# Nanobody mutations against GrlR

The target is the negative regulator GrlR from Enterobacterales.

Target sequence: MKDGIYKLIFNTNVNRNGMLNGILTVRDGRINGGDYVCYYKGKVSGSTAEVKSVPHNKHDTNAFNGHSPVDLELRIEEHGAAYLFKGNVVGDRSNEIHGELHFLSDLA

Starting nanobody, numbered sequentially along the chain: QVQLVESGGGLVQAGGSLRLSCAASGYTSDIVGMGWYRQAPGKERELVAGIMSYASFAYYADSVKGRFTISRDNAKNTVYLQMNSLKPEDTAVYYCAAQTVYGSGFNYWGQGTQVTVSS

Predicted starting complex, target first:
């Protein structure tokens, strides 16, 4: 996966309230980023990634309608100028997430 | 800049169907998502359906789920809303919206197309 700053758009199978937005960086297969509710940290290995999402805003629920950290297991596919991902909460395949990463900029 | 043009609205009887179209032009390569909103008189604009750039991810308001289908033709930069089993409560102005990679939500809007469902 190319190093850079990415626009994240995503949804889950339990969120009914539109497309969610975030931002993240990739540096040497390491993922760091966040949105209004959570920050993310994780690692890309080939076509897969493991990401932890941790609330930093206790007044809002995360994309799975909860307040707790979640561990995500993701598959990543390159598609034209973007990366697509699909996955689920580790240990709970019924809690699904999907989205796209759009390149914004090189890293500093 | 991105411009959005809706079409396909009209008058239809309850139980009927309509298909809305929204053609995008301008800097369409910046679009990461498109969707449909609606606004009935005296009400707030509400999300109806949305779709991400590669059409693999669509989402719907609970009130339309199972009746409406959003789809996208990337070659034409056009998004569609197939509306089936229409109810009088679906009467509204329907707006196409787009989010670009530089937006924090839907930041481009069409002028709207009227949908009227009679009993």
């Amino acid at each position: 996966m190319k190093d850079g700053i990415y626009k994240l758009i995503f949804n889950t199978n339990v969120n009914r309230n539109g497309m969610l937005n975030g931002i993240l960086t990739v540096r040497d297969g390491r993922i760091n980023g966040g949105d209004y509710v959570c920050y993310y940290k994780g690692k890309v290995s080939g076509s897969t990634a493991e990401v932890k999402s941790v609330p930093h805003n206790k007044h809002d629920t995360n994309a799975f309608n909860g307040h707790s950290p979640v561990d995500l297991e993701l598959r990543i596919e390159e598609h034209g100028a973007a990366y697509l991902f699909k996955g689920n909460v580790v240990g709970d395949r019924s809690n699904e997430i999907h989205g796209e990463l759009h390149f914004l900029s090189d890293l500093a | 800049q991105v411009q959005l043009v809706e079409s396909g609205g009209g008058l239809v009887q309850a139980g009927g169907s309509l298909r809305l179209s929204c053609a995008a032009s301008g800097y369409t390569s910046d679009i990461v998502g498109m969707g449909w909103y609606r606004q009935a008189p005296g009400k707030e604009r509400e999300l109806v359906a949305g779709i991400m750039s590669y059409a693999s991810f669509a989402y719907y308001a609970d009130s339309v789920k199972g009746r409406f289908t959003i789809s996208r033709d990337n070659a034409k930069n056009t998004v569609y809303l197939q509306m089936n089993s229409l109810k009088p409560e679906d009467t509204a102005v329907y707006y196409c919206a787009a989010q670009t990679v530089y937006g924090s939500g839907f930041n481009y809007w069409g002028q709207g197309t009227q949908v009227t469902v009679s009993s």

All structures here were modeled rather than measured, so read every effect on binding as a prediction.

## Step 1: V101->W + G103->Y

In the V101->W + G103->Y variant, the predicted interaction with the target was weakened. In the binder's CDR3, V101 had rested against target K7 and L104, and the G103 backbone had hydrogen-bonded to K7. The variant could not be placed reliably, perhaps because two aromatics crowded this edge. The starting design was kept.

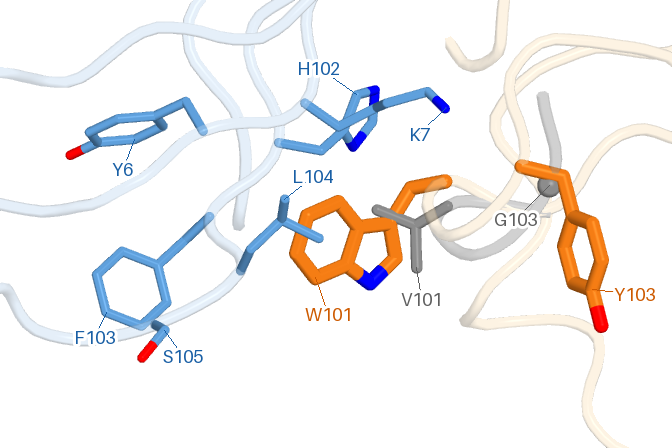
V101->W + G103->Y overlaid on the earlier pose near target K7, H102 and L104, with old side chains gray, new ones orange and target residues blue. Dashes in these pictures mark polar contacts in a single prediction; a bond that most other predictions lack is treated as absent in the text.

## Step 2: V32->H + G103->K

The V32->H + G103->K variant was predicted to be a far worse binder than the starting design. V32, in CDR1, had sat against target I9 and H102, and no dependable pose emerged without it and G103. Histidine brought polarity to a hydrophobic contact and lysine put a positive charge near target K7; either could have hurt.

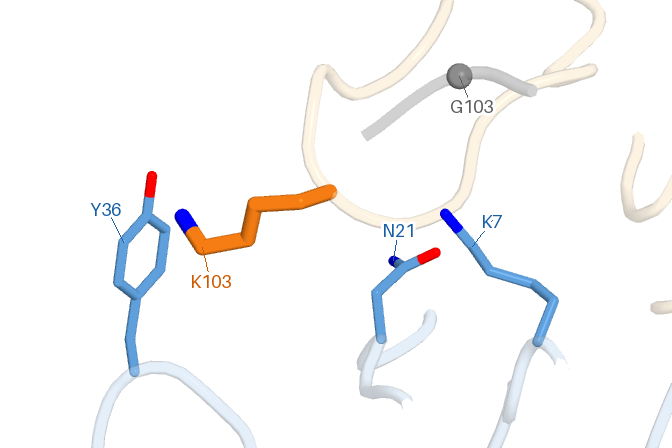
G103->K overlaid on the earlier pose, with target K7, N21 and Y36.

## Step 3: V32->W + Y59->E

Introduced into the binder, V32->W + Y59->E compromised the predicted affinity. W32 kept target I9 and H102 and also reached K7 and L104. In CDR2, E59 hydrogen-bonded to target N11, giving up the tyrosine's contact with G18 and M19 and its hydrogen bond to the M19 backbone. Binder Q99 also lost target M19 and N21, and G103 lost its bond to K7. The new contacts apparently did not repay these losses.

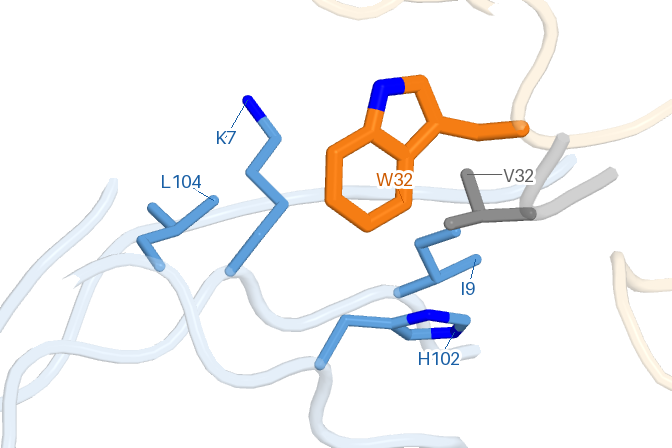
V32->W with target K7, I9, H102 and L104.

## Step 4: G33->A + Q99->Y + V101->E

Built from the starting design, G33->A + Q99->Y + V101->E was by far the weaker binder in the prediction. G33 in CDR1 had only grazed target M19, while Q99 in CDR3 had leaned on M19 and hydrogen-bonded to N21. The variant's pose was uncertain. Replacing that glutamine, or putting a charge where V101 had met target K7 and L104, may have been costly.

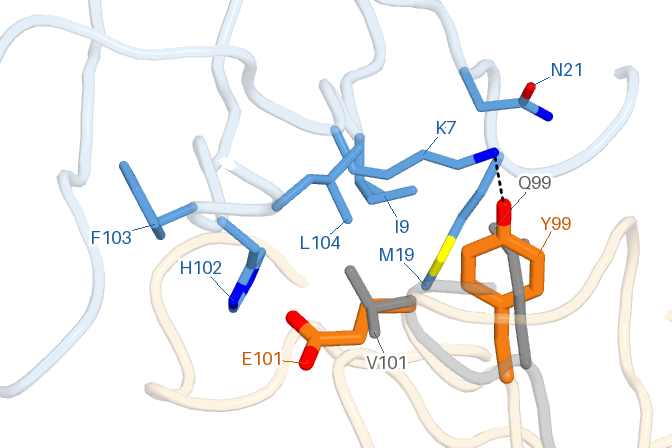
Q99->Y + V101->E with target K7, M19, N21 and L104.

## Step 5: S53->Q + Y59->F + F106->L

Variant S53->Q + Y59->F + F106->L behaved in the model as roughly equivalent to the starting design, which stayed in place. In CDR2, Q53 traded a backbone hydrogen bond to target E100 for contact with H102. F59 lacked the hydroxyl to bond with target M19 but still covered G18 and M19 and added N11. In CDR3, L106 dropped a faint M19 contact and Q99 lost its bond to target N21. Gains and losses may have canceled.

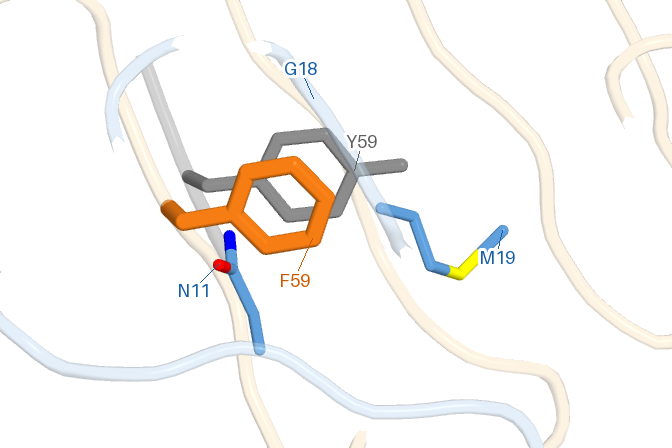
Y59->F with target N11, G18 and M19.

## Step 6: V32->D + Y54->R + F57->L

With V32->D + Y54->R + F57->L, the predicted interaction was greatly weakened. In CDR2, Y54 had lain across target H79, A82, L84, E100 and H102, and F57 against K86, H98 and G99. No trustworthy pose remained. Charging two contact residues, including the valine beside target I9, was a plausible cause.

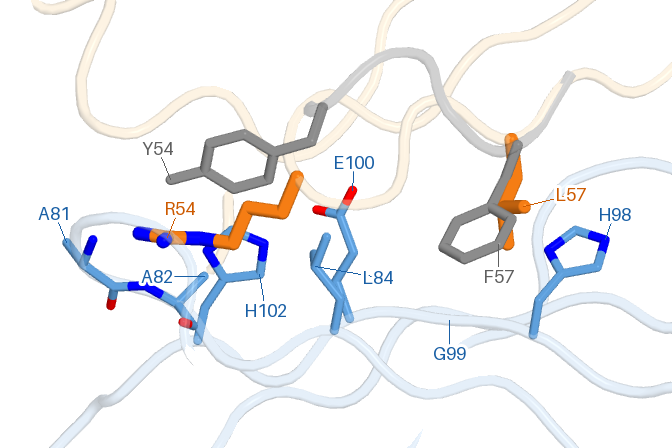
Y54->R + F57->L overlaid on the earlier pose near target L84, H98, E100 and H102.

## Step 7: Y54->A + S104->N

The Y54->A + S104->N variant was predicted to be a better binder and became the best design so far. A54 gave up the ring's broad coverage but still touched target E100, kept its backbone hydrogen bond there and added one to H79. Neighboring A55 settled against target L84. In CDR3, S104 had brushed target K7 and N21, and N104 brushed only N21. Removing the ring may have let CDR2 sit more snugly, though neither mutation was tested alone.

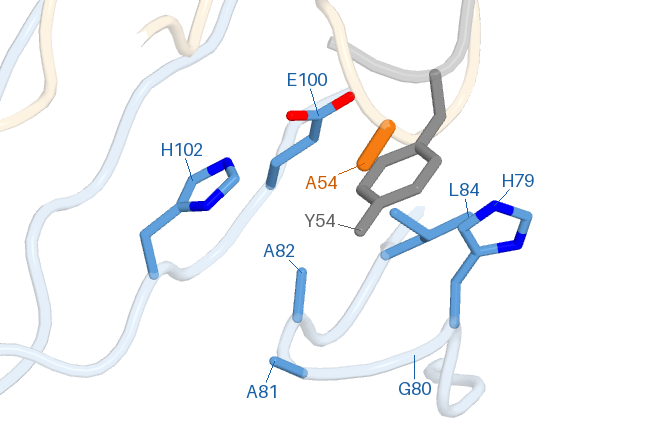
Y54->A with target H79, L84, E100 and H102.

## Step 8: G33->N + F106->Y

Adding G33->N + F106->Y severely compromised the predicted affinity. N33 pressed on target M19, which glycine had hardly reached, but both binder residue 106 and Q99 lost their hold on that methionine. Extra polar groups may have suited its hydrophobic side chain poorly.

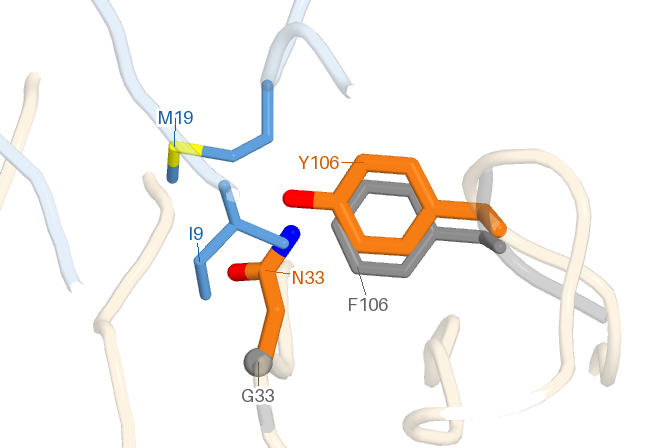
G33->N + F106->Y with target I9 and M19.

## Step 9: M52->L + S53->H + A55->K

Built from the best design so far, M52->L + S53->H + A55->K was modeled as much the weaker binder. In CDR2, L52 retained target M19, G99 and E100 but lost I9, F10 and H98, suggesting that methionine's flexible reach mattered. H53, like the serine, made only glancing contact.

K55 lost alanine's contact with target L84 and its backbone bond to E100, and formed no salt bridge in return. Binder S56 moved onto L84, while A54 slipped off E100 and F57 off K86 and G99.

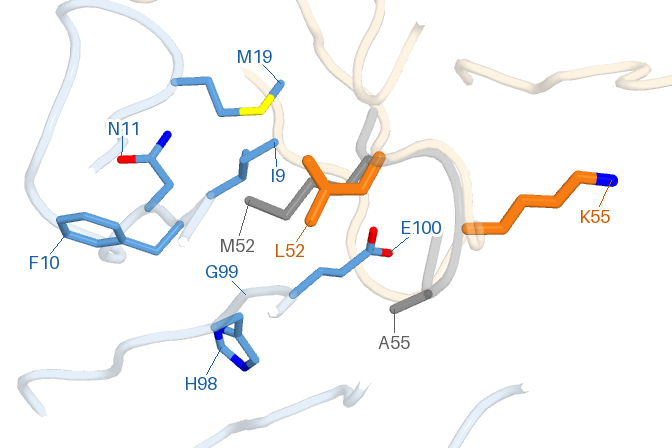
M52->L + A55->K with target I9, F10, M19 and E100.

## Step 10: F57->W + Y59->V + G103->S

Variant F57->W + Y59->V + G103->S behaved as a compromised binder in the prediction. W57 kept target H98 but exchanged K86 and G99 for N11, and V59 left G18 and M19 for N11 too. S103 preserved the backbone bond to target K7, and binder N104 gained contacts with K7 and N21. However, binder M52, A54 and A55 lost target H98, E100 and L84, respectively, so a looser CDR2 probably outweighed the CDR3 gains.

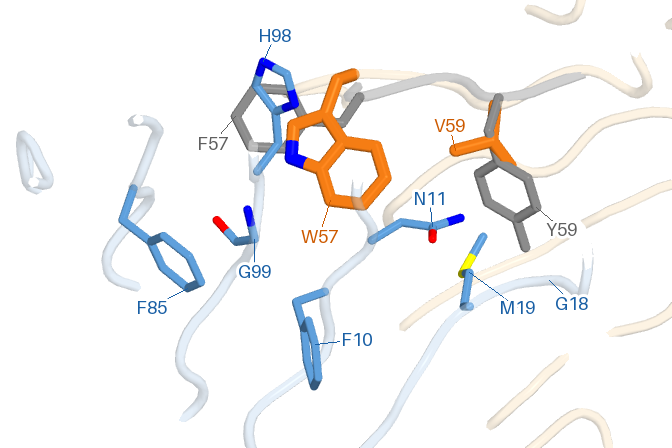
F57->W + Y59->V with target N11, G18, M19 and H98.

## Step 11: S53->N + N104->R

In the S53->N + N104->R variant, the modeled interaction was weakened. Both new side chains stayed peripheral, N53 near target E100 and R104 near N21, so their own contacts explained little. Elsewhere, binder A55 left target L84, F57 shifted from K86 and G99 to N11 and T12, and framework L47 met R16. That rearrangement may have been the cost.

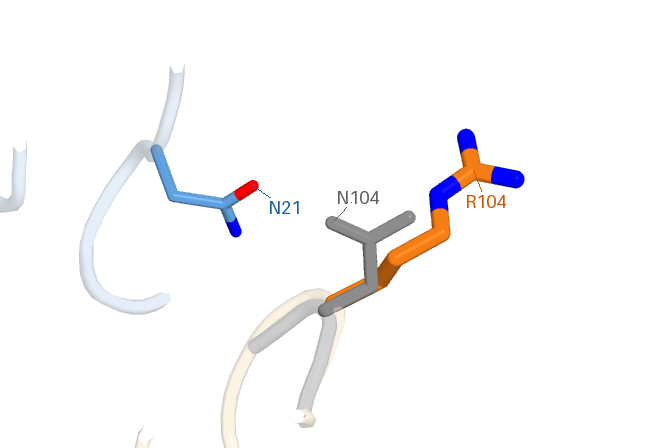
N104->R near target N21, with the old binder overlaid on the new pose.

## Step 12: G33->A + A55->S

The G33->A + A55->S variant was predicted to bind better and became the best design so far. A33 turned a faint brush with target M19 into a real contact. S55 kept alanine's contacts with target L84 and E100, backbone bond included, and added a side-chain hydrogen bond to E100. These small additions seemed to outweigh binder A54 losing its nonpolar contact with E100 and F57 losing K86 and G99. G33->A had also appeared in step 4, so that setback may have come from its companions.

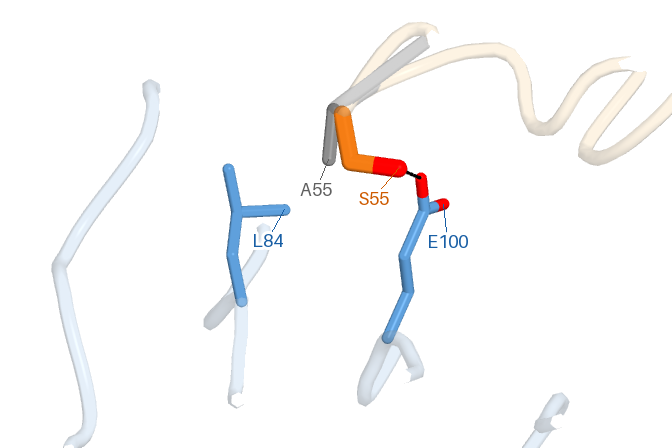
A55->S with target L84 and E100.

## Step 13: F57->I + Y102->S

Introduced together, F57->I + Y102->S roughly conserved the predicted affinity, and the step 12 design was kept. I57 lay against target H98 as phenylalanine had, suggesting that a ring was not essential. In CDR3, S102 gave up only a marginal contact with target L104. Binder Q99 and framework D62 lost close contact with target M19 and R16, respectively, at no evident net cost.

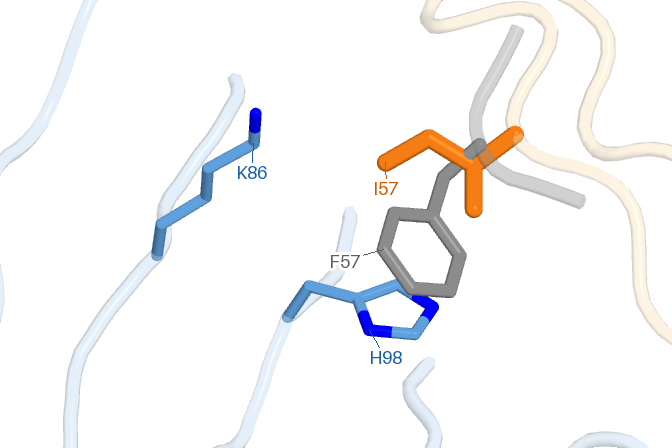
F57->I with target K86 and H98.

## Step 14: A33->V + S55->Y + Y59->F

Made from the best design so far, A33->V + S55->Y + Y59->F was predicted to be far weaker. V33 and F59 still touched target M19, though F59 lost G18. Y55 lost all of serine's contacts with target L84 and E100, hydrogen bonds included. Binder M52, D62 and Q99 also lost contacts, while V101 gained a backbone bond to target K7. Since Y59->F had been part of a neutral variant in step 5, the bulky Y55 was the likelier suspect.

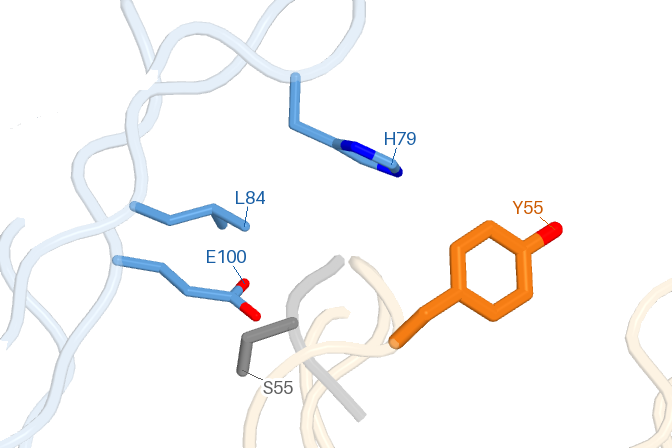
S55->Y with target H79, L84 and E100.

## Step 15: V32->A + A54->S

Variant V32->A + A54->S behaved as a badly compromised binder in the model. S54 kept the backbone bonds to target H79 and E100, but A32 only skimmed I9 and H102, where valine had fitted closely. Binder M52 also lost I9 and A33 lost M19, although V101 gained a backbone bond to target K7. Shrinking residue 32 probably loosened the hydrophobic center.

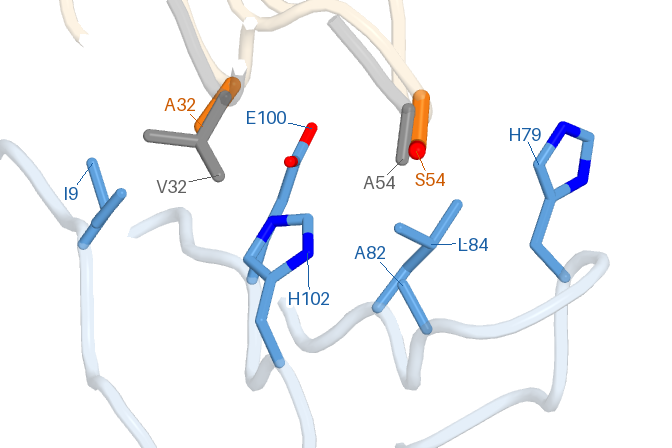
V32->A + A54->S with target I9, H79, E100 and H102.

## Step 16: V32->I + A33->P + Y102->R

With V32->I + A33->P + Y102->R, the predicted interaction was sharply weakened. I32 held target I9 and H102, P33 added I9 to M19, and R102 grazed K7 rather than L104. Binder V101 swapped its side-chain contact with K7 for a backbone bond, and D62 and Q99 lost close contact with target R16 and M19. These changes hardly explained so large a drop; proline strain or arginine's charge near K7 may have contributed.

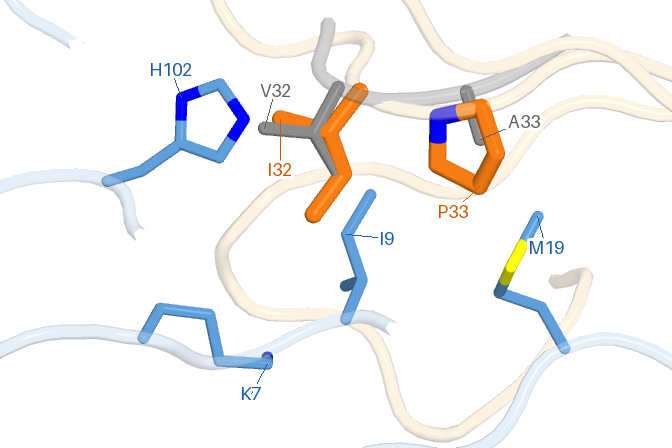
V32->I + A33->P with target K7, I9, M19 and H102.

## Step 17: F57->M + V101->G

The F57->M + V101->G variant was predicted to be a far worse binder than the best design so far. F57 had rested on target H98 and V101 on K7, and the variant had no reliable pose. Given that isoleucine was tolerated at 57 in step 13, losing the valine side chain and making CDR3 more flexible seemed the likelier cause.

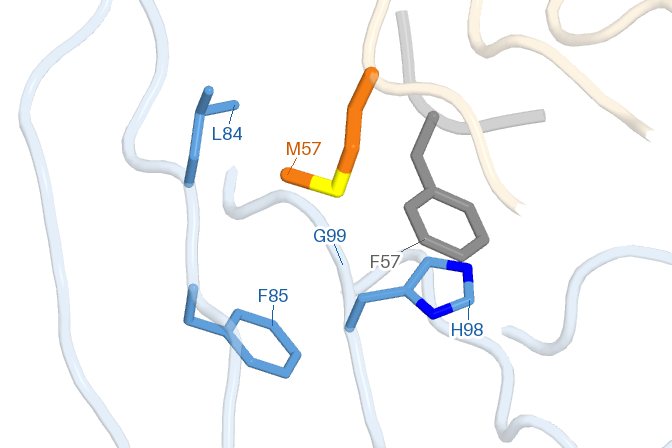
F57->M with target L84, H98 and G99.

## Step 18: S56->G + F57->Y + N107->D

Introduced into the binder, S56->G + F57->Y + N107->D improved the predicted affinity and was carried forward. G56 in CDR2 stayed at the fringe of target E100, Y57 kept H98, and residue 107 in CDR3 had no lasting target contact before or after. Binder M52 lost target H98, Y59 lost G18 and Q99 lost M19. The contacts did not explain the gain, which might have reflected loop shape or overall charge.

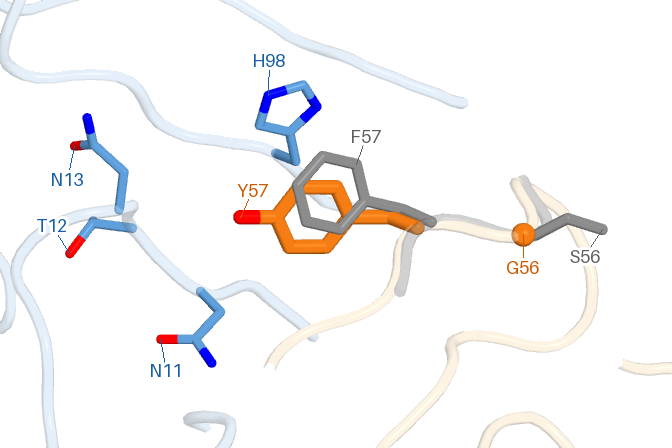
S56->G + F57->Y with target N11, T12, N13 and H98.

## The final design

The step 18 design was the best overall and was predicted to bind far better than the start, with a confidently modeled interface. It carried G33->A + Y54->A + A55->S + S56->G + F57->Y + S104->N + N107->D.

Final sequence: QVQLVESGGGLVQAGGSLRLSCAASGYTSDIVAMGWYRQAPGKERELVAGIMSASGYAYYADSVKGRFTISRDNAKNTVYLQMNSLKPEDTAVYYCAAQTVYGNGFDYWGQGTQVTVSS

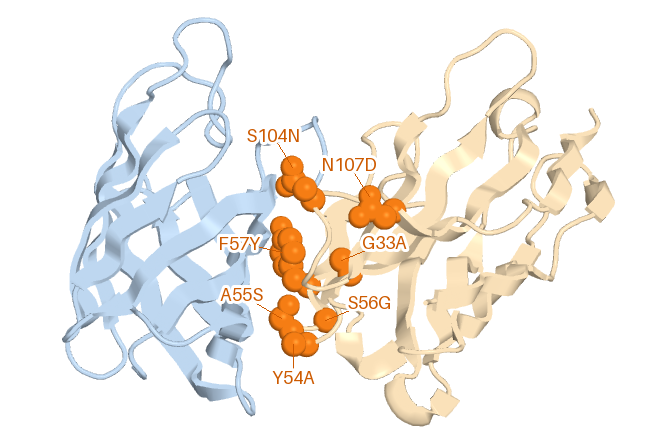
The whole final complex, with the target pale blue, the binder pale orange and side chains that differ from the start as orange spheres.

## What GrlR wants from a binder

Every step combined mutations, so these preferences are inferences. The predictions favored a closely fitted hydrophobic center over target I9 and M19: valine at binder position 32, alanine at 33, flexible methionine at 52 and an aromatic at 59.

Beside target L84 and E100, they favored small CDR2 residues, with alanine at 54 and a hydrogen-bonding serine at 55. Position 57 covered target H98 with tyrosine in the best design, although phenylalanine and isoleucine also served. Around the rim, the favored design kept binder V101 and the G103 backbone against target K7, Q99 hydrogen-bonded to N21, and D62 salt-bridged to R16.

The predictions argued against replacing binder V32 or V101, putting bulky or charged residues at 55, placing positive charge near target K7, and gaining peripheral contacts at the expense of the center.